The starting design is a 112-residue nanobody modelled against a DUF6057 family protein from Bacteroidales, possibly a single domain of it. It sits on a mostly helical surface, leaning on CDR3 and CDR1.

Target: MLNLGPELSYLCDRDSTNRMAFEYLMSNLILSNQITRFAENLGRIRNFAYPSLPRLYEEALYSYKLGVDDETFQALGFTISQETEKRFRNYYILYQHKELKKLKEQFGDTFWYYLHFLSPYGNKIIDK

Starting nanobody: EVQLVESGGGLVQAGGSLRLSCVASGITLRRPPNAWYRQPPGNERDWVATIEGDDTDYADSVKGRFTVSRDNAKNTLYLQMNSLEPEDTATYYCWDFVMNIWGQGTLVTVSS

Predicted structure:
Amino acid sequence: MLNLGPELSYLCDRDSTNRMAFEYLMSNLILSNQITRFAENLGRIRNFAYPSLPRLYEEALYSYKLGVDDETFQALGFTISQETEKRFRNYYILYQHKELKKLKEQFGDTFWYYLHFLSPYGNKIIDK
Amino acid sequence: EVQLVESGGGLVQAGGSLRLSCVASGITLRRPPNAWYRQPPGNERDWVATIEGDDTDYADSVKGRFTVSRDNAKNTLYLQMNSLEPEDTATYYCWDFVMNIWGQGTLVTVSS
Repeated sequence: MLNLGPELSYLCDRDSTNRMAFEYLMSNLILSNQITRFAENLGRIRNFAYPSLPRLYEEALYSYKLGVDDETFQALGFTISQETEKRFRNYYILYQHKELKKLKEQFGDTFWYYLHFLSPYGNKIIDK
Repeated sequence: EVQLVESGGGLVQAGGSLRLSCVASGITLRRPPNAWYRQPPGNERDWVATIEGDDTDYADSVKGRFTVSRDNAKNTLYLQMNSLEPEDTATYYCWDFVMNIWGQGTLVTVSS
């Protein structure tokens, strides 16, 4: 897979108003499972008039939060909504109980489902 | 970059003990569920043990013999394996639920 992250980062650095470069950068990082780099670049969103974090960005950001200490996450200056926390908890419950059909039906459009079941960069042997 | 690296595998006689380690980088293990799986030669990957916070759970085949634990200061997950049997021969993998990341595995061979 092509790693377009450095090229897209360069475009964002040269023109902080380039919304297309920013959105392609973030999508590339999410889909290639580069969550640390996603979080490092999320601050660029403040250059644009987003009314709130897009849902997929917040889902990926929550996965980042769970994998770092509280000080590291707080330094980013973002908060996670209670709705996203509740949705992840419900996702985890269905996953634990092996409710795979419900998991796909209710959460199949989430970053978490993509990461566990669809991503070519993750191990797809999760459970039988 | 997020990585999990297992170590501590080797050859051991039946009845023996081994302690496996899984060192994480790029993620902190203290919050999300983590697990050990194993893949016997020619077979599918089987669940062994899970730790989430302080809660642990084990496959029936290893209860009482294996203990999963975590050292937050070292960002390391452990699997203490006692009373090893030849059926425990497998490549052992650690796994992180949140990021769906596996280590490369460490081979344990238990001789009769």

Nothing here is measured in a lab: every structure and every outcome comes from a prediction model. Numbering is sequential along each chain.

In CDR3, Phe97 nestles among the target's Phe88, Tyr91, Tyr92, Tyr95 and His116, while Val98, Met99 and Asn100 make contacts nearby. From CDR1, Arg31 forms a salt bridge with the target's Asp70, and from CDR2, Glu52 hydrogen-bonds to its Tyr92. Each mutant is built from, and compared with, the best design so far, the incumbent.

The first mutant changes glycine 26 to alanine and threonine 28 to alanine in CDR1, for a predicted loss. Both residues only grazed the target around Gly67, and the model cannot place the mutant confidently. Such faint contacts explain little, though losing a flexible glycine might alter the loop's shape.

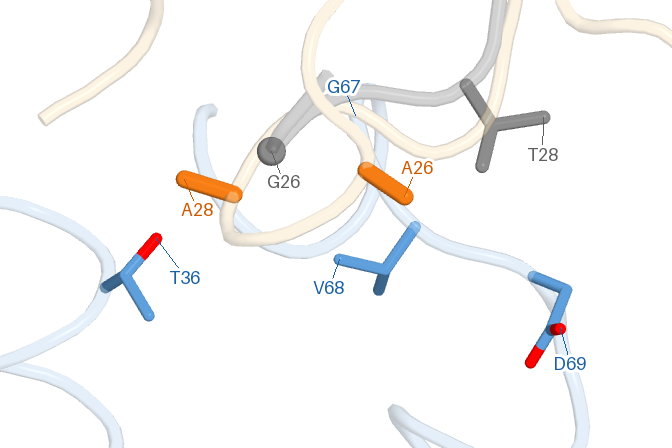
Alanines 26 and 28 laid onto the earlier pose near target Gly67, Val68 and Asp69, with old side chains gray, new ones orange and target residues blue. Only one of the repeated predictions is pictured each time, with dashes for its possible hydrogen bonds; the description keeps to bonds found in a majority of the models.

Changing arginine 31 to methionine and phenylalanine 97 to glycine is predicted to destabilize the complex greatly, and no reliable pose emerges. Methionine cannot form the salt bridge to the target's Asp70, and glycine leaves nothing to fill its aromatic pocket. Either could be responsible.

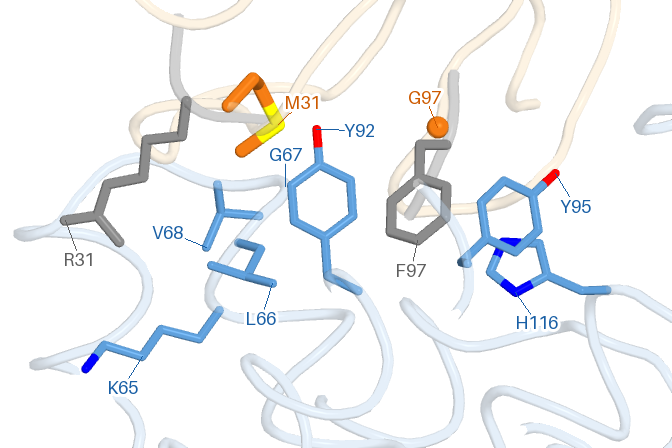
Met31 and Gly97 laid onto the earlier pose, with target Leu66, Tyr92, Tyr95 and His116.

With isoleucine 27 to threonine and proline 32 to phenylalanine, predicted affinity is about the same. Thr27 hydrogen-bonds to the backbone of target Gly67, where isoleucine simply rested, and Phe32 reaches the target's Leu66, Phe88 and Tyr92, where proline hardly touched. But the pose shifts and CDR3 loses some packing, which may cancel the benefit. The starting design stays.

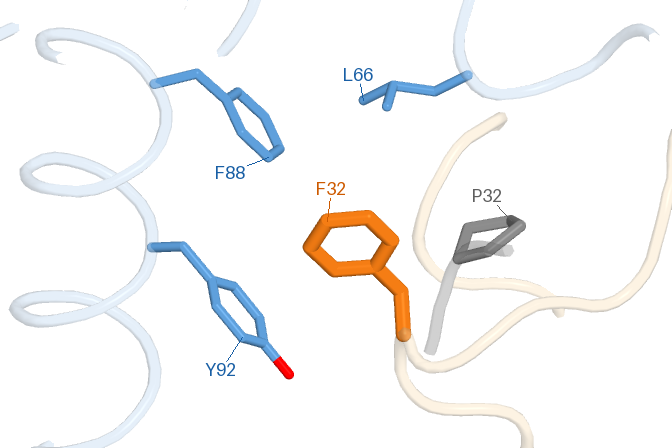
Proline 32 to phenylalanine, beside target Leu66, Phe88 and Tyr92.

Arginine 31 to asparagine with phenylalanine 97 to tyrosine gives a large predicted loss. Asparagine has no charge to offer the target's Asp70, and tyrosine adds a hydroxyl that the pocket may not accommodate. With no trustworthy pose, both ideas remain inferences.

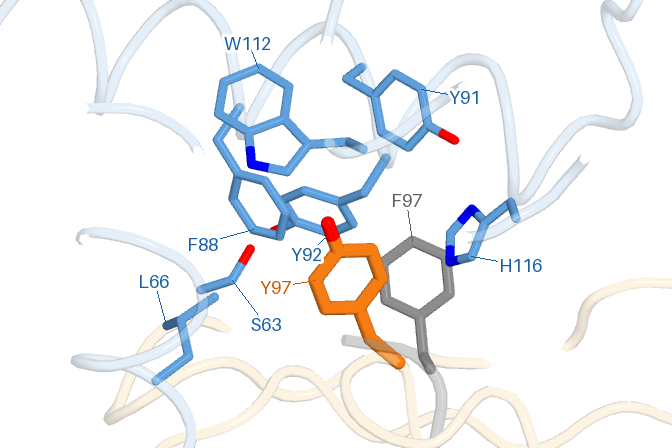
Phenylalanine 97 to tyrosine, among target Phe88, Tyr91, Tyr92 and His116.

A mutant combining glutamate 52 to valine with phenylalanine 97 to tyrosine is far less likely to bind, by the model, and its placement is again uncertain. Valine cannot keep the CDR2 hydrogen bond to target Tyr92. Still, Tyr97 is common to this mutant and the previous one, which makes it the likelier culprit.

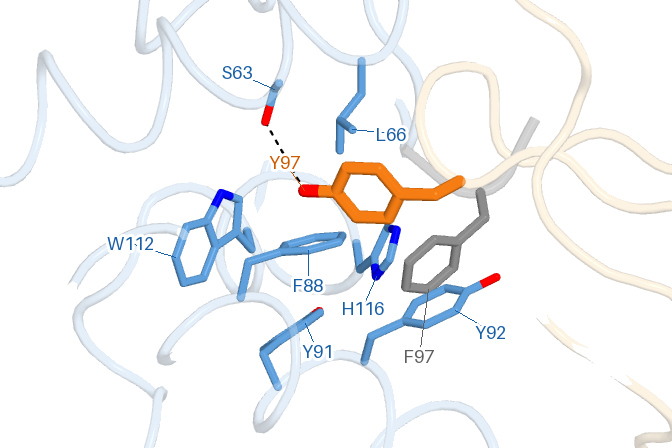
Tyr97 in place of phenylalanine, with target Ser63, Leu66, Phe88 and Tyr92.

Next come proline 32 to leucine, proline 33 to isoleucine and methionine 99 to histidine, and the result is a large predicted gain. Leu32 settles against the target's Leu66 and Gly67, while Ile33 keeps the contact with its Tyr92. His99 trades methionine's nonpolar contact with target Ile35 for a hydrogen bond to the backbone of Ser63. The binder's Arg31 also gains a bond to the backbone of target Val68. Closer packing and new hydrogen bonds plausibly both help, though no single replacement can take the credit. All three enter the new incumbent.

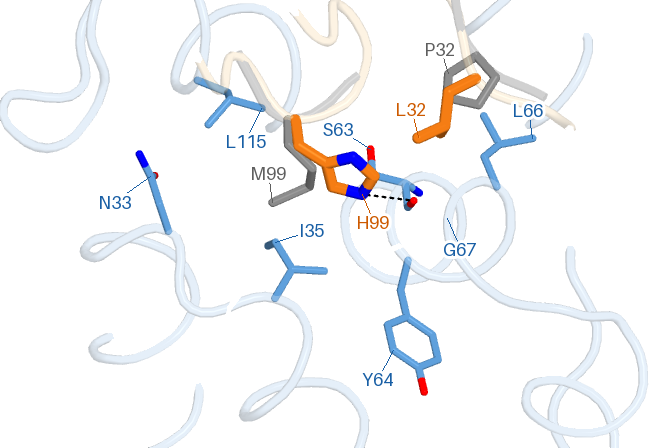
Methionine 99 to histidine and proline 32 to leucine, near target Ile35, Ser63, Leu66 and Gly67.

Predicted affinity is much lower after valine 98 to proline, histidine 99 to tyrosine and asparagine 100 to leucine, all in CDR3. No convincing pose remains. Proline constrains the loop, tyrosine may not reproduce histidine's bond to target Ser63, and leucine's side chain cannot make asparagine's hydrogen bonds to the backbone of target Leu115 and Asn123.

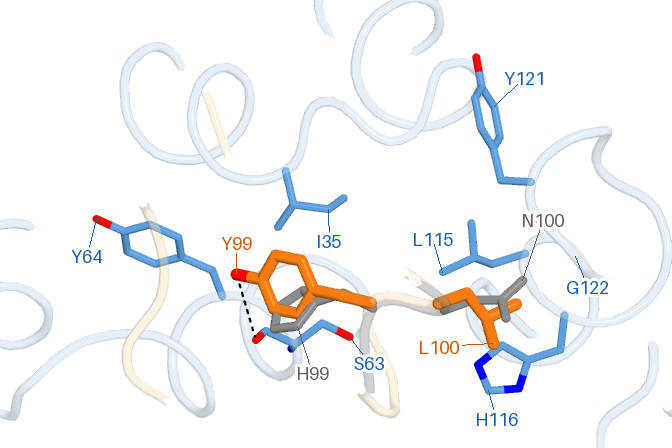
Tyr99 and Leu100 in place of histidine and asparagine, with target Ser63, Tyr64, Leu115 and His116.

Arginine 31 to lysine and leucine 32 to arginine together bring a large predicted loss. Lys31 keeps the salt bridge to target Asp70 but drops the contacts with Leu66 and Val68. Arg32 still lies against the target's Leu66 and Gly67, even adding a hydrogen bond, yet the pose shifts and the binder's Asn100 loses its bond to target Asn123. A long, charged side chain may fit poorly where leucine sat.

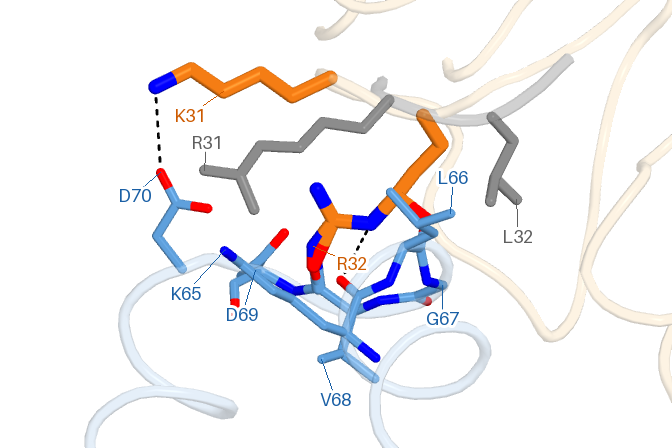
Arginine 31 to lysine and leucine 32 to arginine, along the target stretch from Lys65 to Asp70.

The model predicts that isoleucine 27 to lysine with asparagine 100 to tyrosine strongly destabilizes the complex, and it finds no dependable pose. Ile27 only brushed the target's Gly67, whereas Asn100 bonded to the target backbone. Swapping that small amide for a bulky ring seems the more probable cause.

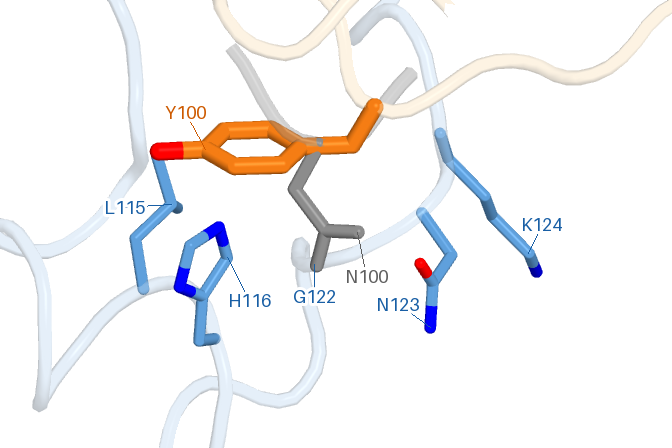
Asparagine 100 to tyrosine, near target Leu115, His116 and Asn123.

Isoleucine 33 to glutamate with phenylalanine 97 to threonine leaves the nanobody far less likely to bind, by the model. Both original residues lay against the target's Tyr92. The mutant cannot be placed with confidence, but a charge and a small polar side chain are presumably poor substitutes on an aromatic surface.

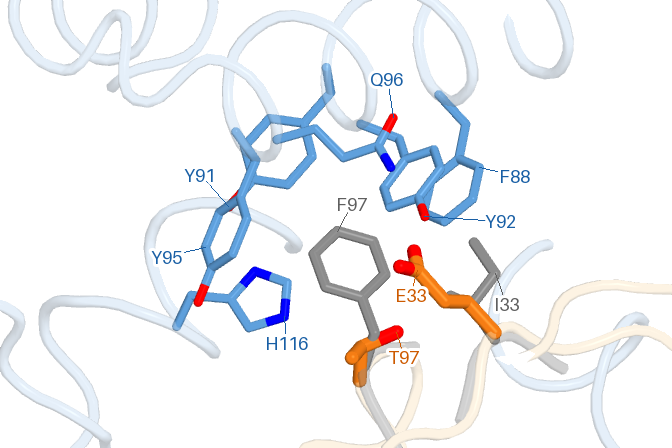
Glu33 and Thr97 laid onto the earlier pose, among target Phe88, Tyr91, Tyr92 and Tyr95.

For leucine 32 to asparagine with valine 98 to isoleucine, the predicted loss is large. Ile98 keeps valine's contacts with target Ser63 and Leu66 and adds Phe88, but Asn32 scarcely reaches the patch that leucine covered. The binder's Arg31 also loses its bond to target Val68. Weaker CDR1 packing is a reasonable explanation, though crowding by isoleucine is possible too.

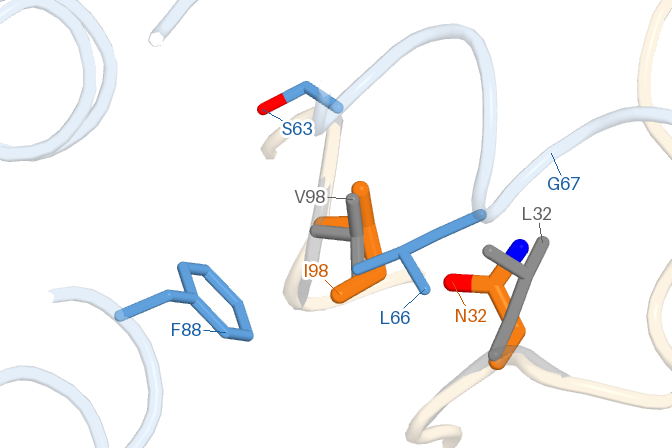
Leucine 32 to asparagine and valine 98 to isoleucine, with target Ser63, Leu66, Gly67 and Phe88.

Changing leucine 32 to isoleucine and phenylalanine 97 to histidine sharply lowers predicted affinity and leaves the pose unresolved. Isoleucine branches closer to the backbone and may meet the target's Leu66 differently. Histidine keeps a ring in the aromatic pocket, but a smaller, more polar one, so aromatic character alone may not be enough.

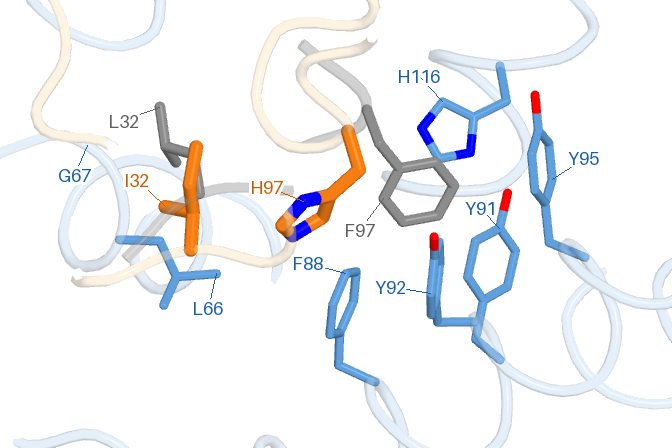
Ile32 and His97 in place of leucine and phenylalanine, with target Leu66, Phe88, Tyr92 and His116.

A large predicted loss follows isoleucine 27 to glutamine, threonine 28 to tyrosine and histidine 99 to valine. The nanobody adopts a different pose, in which Gln27 has no stable contact and Tyr28 and Val99 merely skim the target between Asn123 and Asp127. Gone are Thr28's backbone bond to target Gly67 and His99's bond to Ser63, which may have helped hold the loops in position.

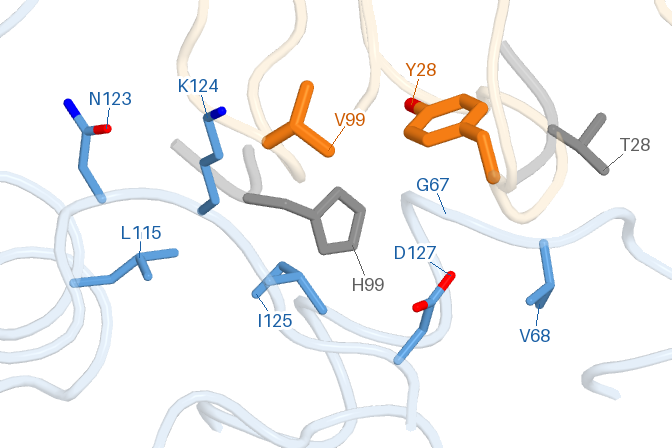
Threonine 28 to tyrosine and histidine 99 to valine, with target Gly67, Val68, Asn123 and Asp127.

Arginine 31 to asparagine paired with leucine 32 to tryptophan is predicted to destabilize the complex considerably. Asn31 keeps none of arginine's contacts, and Trp32 lies against the target's Leu66 and Phe88 instead of Leu66 and Gly67. The pose shifts, and the binder's Asn100 and Trp102 both lose their contact with target Asn123. Tryptophan's bulk may be what moves it.

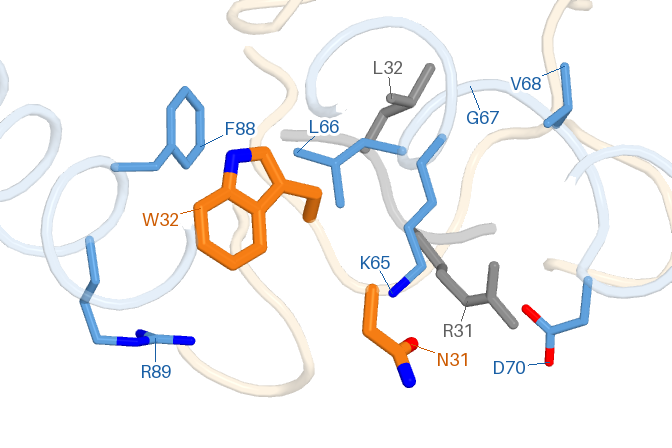
Arginine 31 to asparagine and leucine 32 to tryptophan, near target Leu66, Asp70 and Phe88.

Threonine 28 to valine, along with aspartate 57 to glutamate in CDR2, yields a predicted gain. Val28 preserves the backbone bond to target Gly67 and the packing against Val68. Glu57, one carbon longer than aspartate, hydrogen-bonds to the target's Gln96, where there was no lasting contact before. That reach may outweigh the bonds lost to target Val68 and Asn123, though valine could also contribute. This mutant becomes the incumbent.

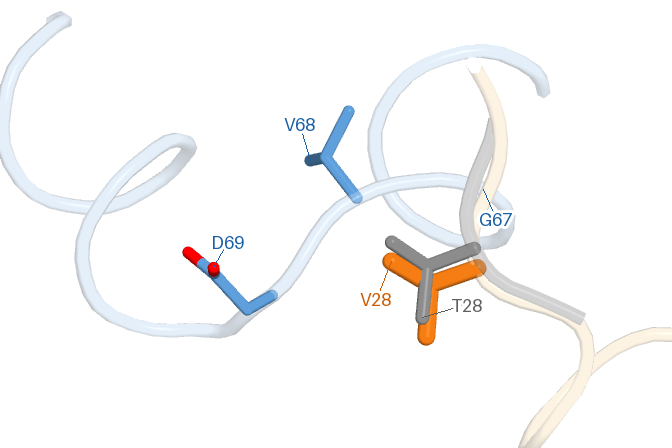
Threonine 28 to valine, beside target Gly67, Val68 and Asp69.

Valine 28 to arginine with arginine 31 to glutamine leaves predicted affinity essentially unchanged. Arg28 keeps the backbone bond and adds a salt bridge to target Asp69, while Gln31 gives up the bridge to Asp70 and bonds to the backbone of Val68. One charge pair may simply stand in for the other. The incumbent stays.

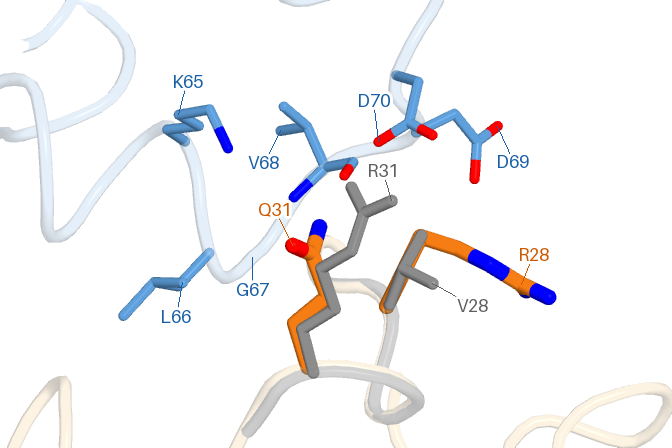
Valine 28 to arginine and arginine 31 to glutamine, with target Val68, Asp69 and Asp70.

Valine 28 to threonine and arginine 31 to lysine make no real difference, by the model. Thr28 makes the same contacts as valine. Lys31 retains the bridge to target Asp70 and adds bonds to the backbone of Lys65 and Val68, and the binder's Arg30 also pairs with Asp70. These extra polar contacts bring no net benefit, so neither replacement is kept. The result also points to Arg32, rather than Lys31, in their earlier joint loss.

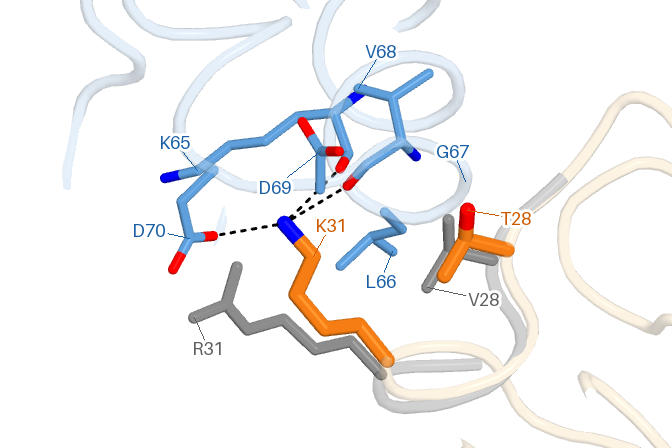
Valine 28 to threonine and arginine 31 to lysine, with target Lys65, Val68 and Asp70.

With arginine 31 to asparagine and asparagine 34 to leucine, predicted affinity is higher. Asn31 stays against the target's Leu66 but forfeits the salt bridge, and position 34 has no consistent target contact before or after. The binder's Ile33 picks up target Phe88 as Val98 lets go of it. The contacts do not readily explain the gain, though Leu34 might help shape the loop. Both replacements are kept.

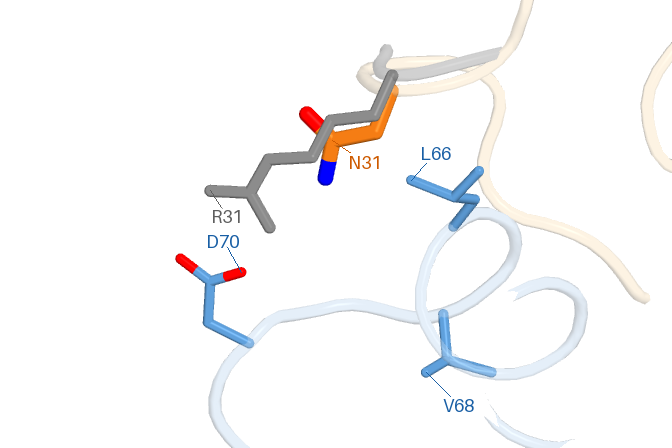
Arginine 31 to asparagine, near target Leu66, Val68 and Asp70.

This mutant is the best design overall, with a confidently modelled interface and a large predicted gain over the start. It carries Val28, Asn31, Leu32, Ile33, Leu34, Glu57 and His99.

Final nanobody: EVQLVESGGGLVQAGGSLRLSCVASGIVLRNLILAWYRQPPGNERDWVATIEGDDTEYADSVKGRFTVSRDNAKNTLYLQMNSLEPEDTATYYCWDFVHNIWGQGTLVTVSS

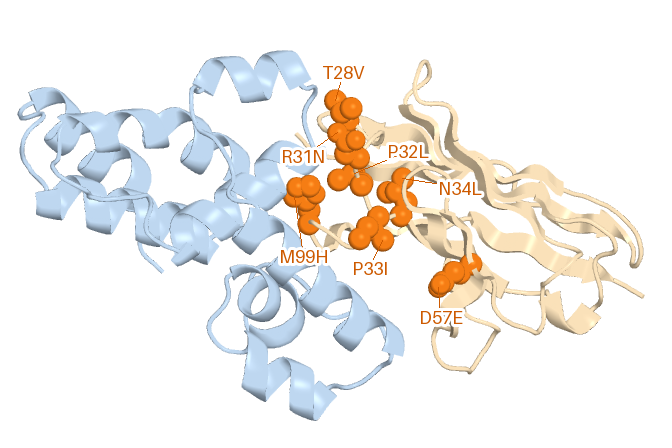
The whole final complex, with the target pale blue, the binder pale orange and the side chains that differ from the start as orange spheres.

The predictions favor, above all, phenylalanine at binder position 97, in the pocket formed by the target's Phe88, Tyr91, Tyr92, Tyr95 and His116. Every mutant altering it suffers a large predicted loss, although each also carries another replacement. Beside it, the model prefers compact Val98 against target Ser63 and Leu66, and side chains able to hydrogen-bond to the target backbone: His99 to Ser63, and Asn100 to Leu115 and Asn123.

In CDR1, the favored arrangement is medium-sized and nonpolar, with Leu32 on the target's Leu66 and Ile33 on its Phe88 and Tyr92. Position 28 bonds to target Gly67 through its backbone and accepts valine, threonine or arginine, while the salt bridge from position 31 appears dispensable. In CDR2, the best design uses glutamates, with Glu52 pairing with target Arg89 and Glu57 reaching Gln96.

The predictions argue against polar or very bulky side chains at 32, a negative charge at 33, and giving up the hydrogen-bonding histidine and asparagine at 99 and 100. Added contacts that come with a shifted pose never produce a predicted gain here.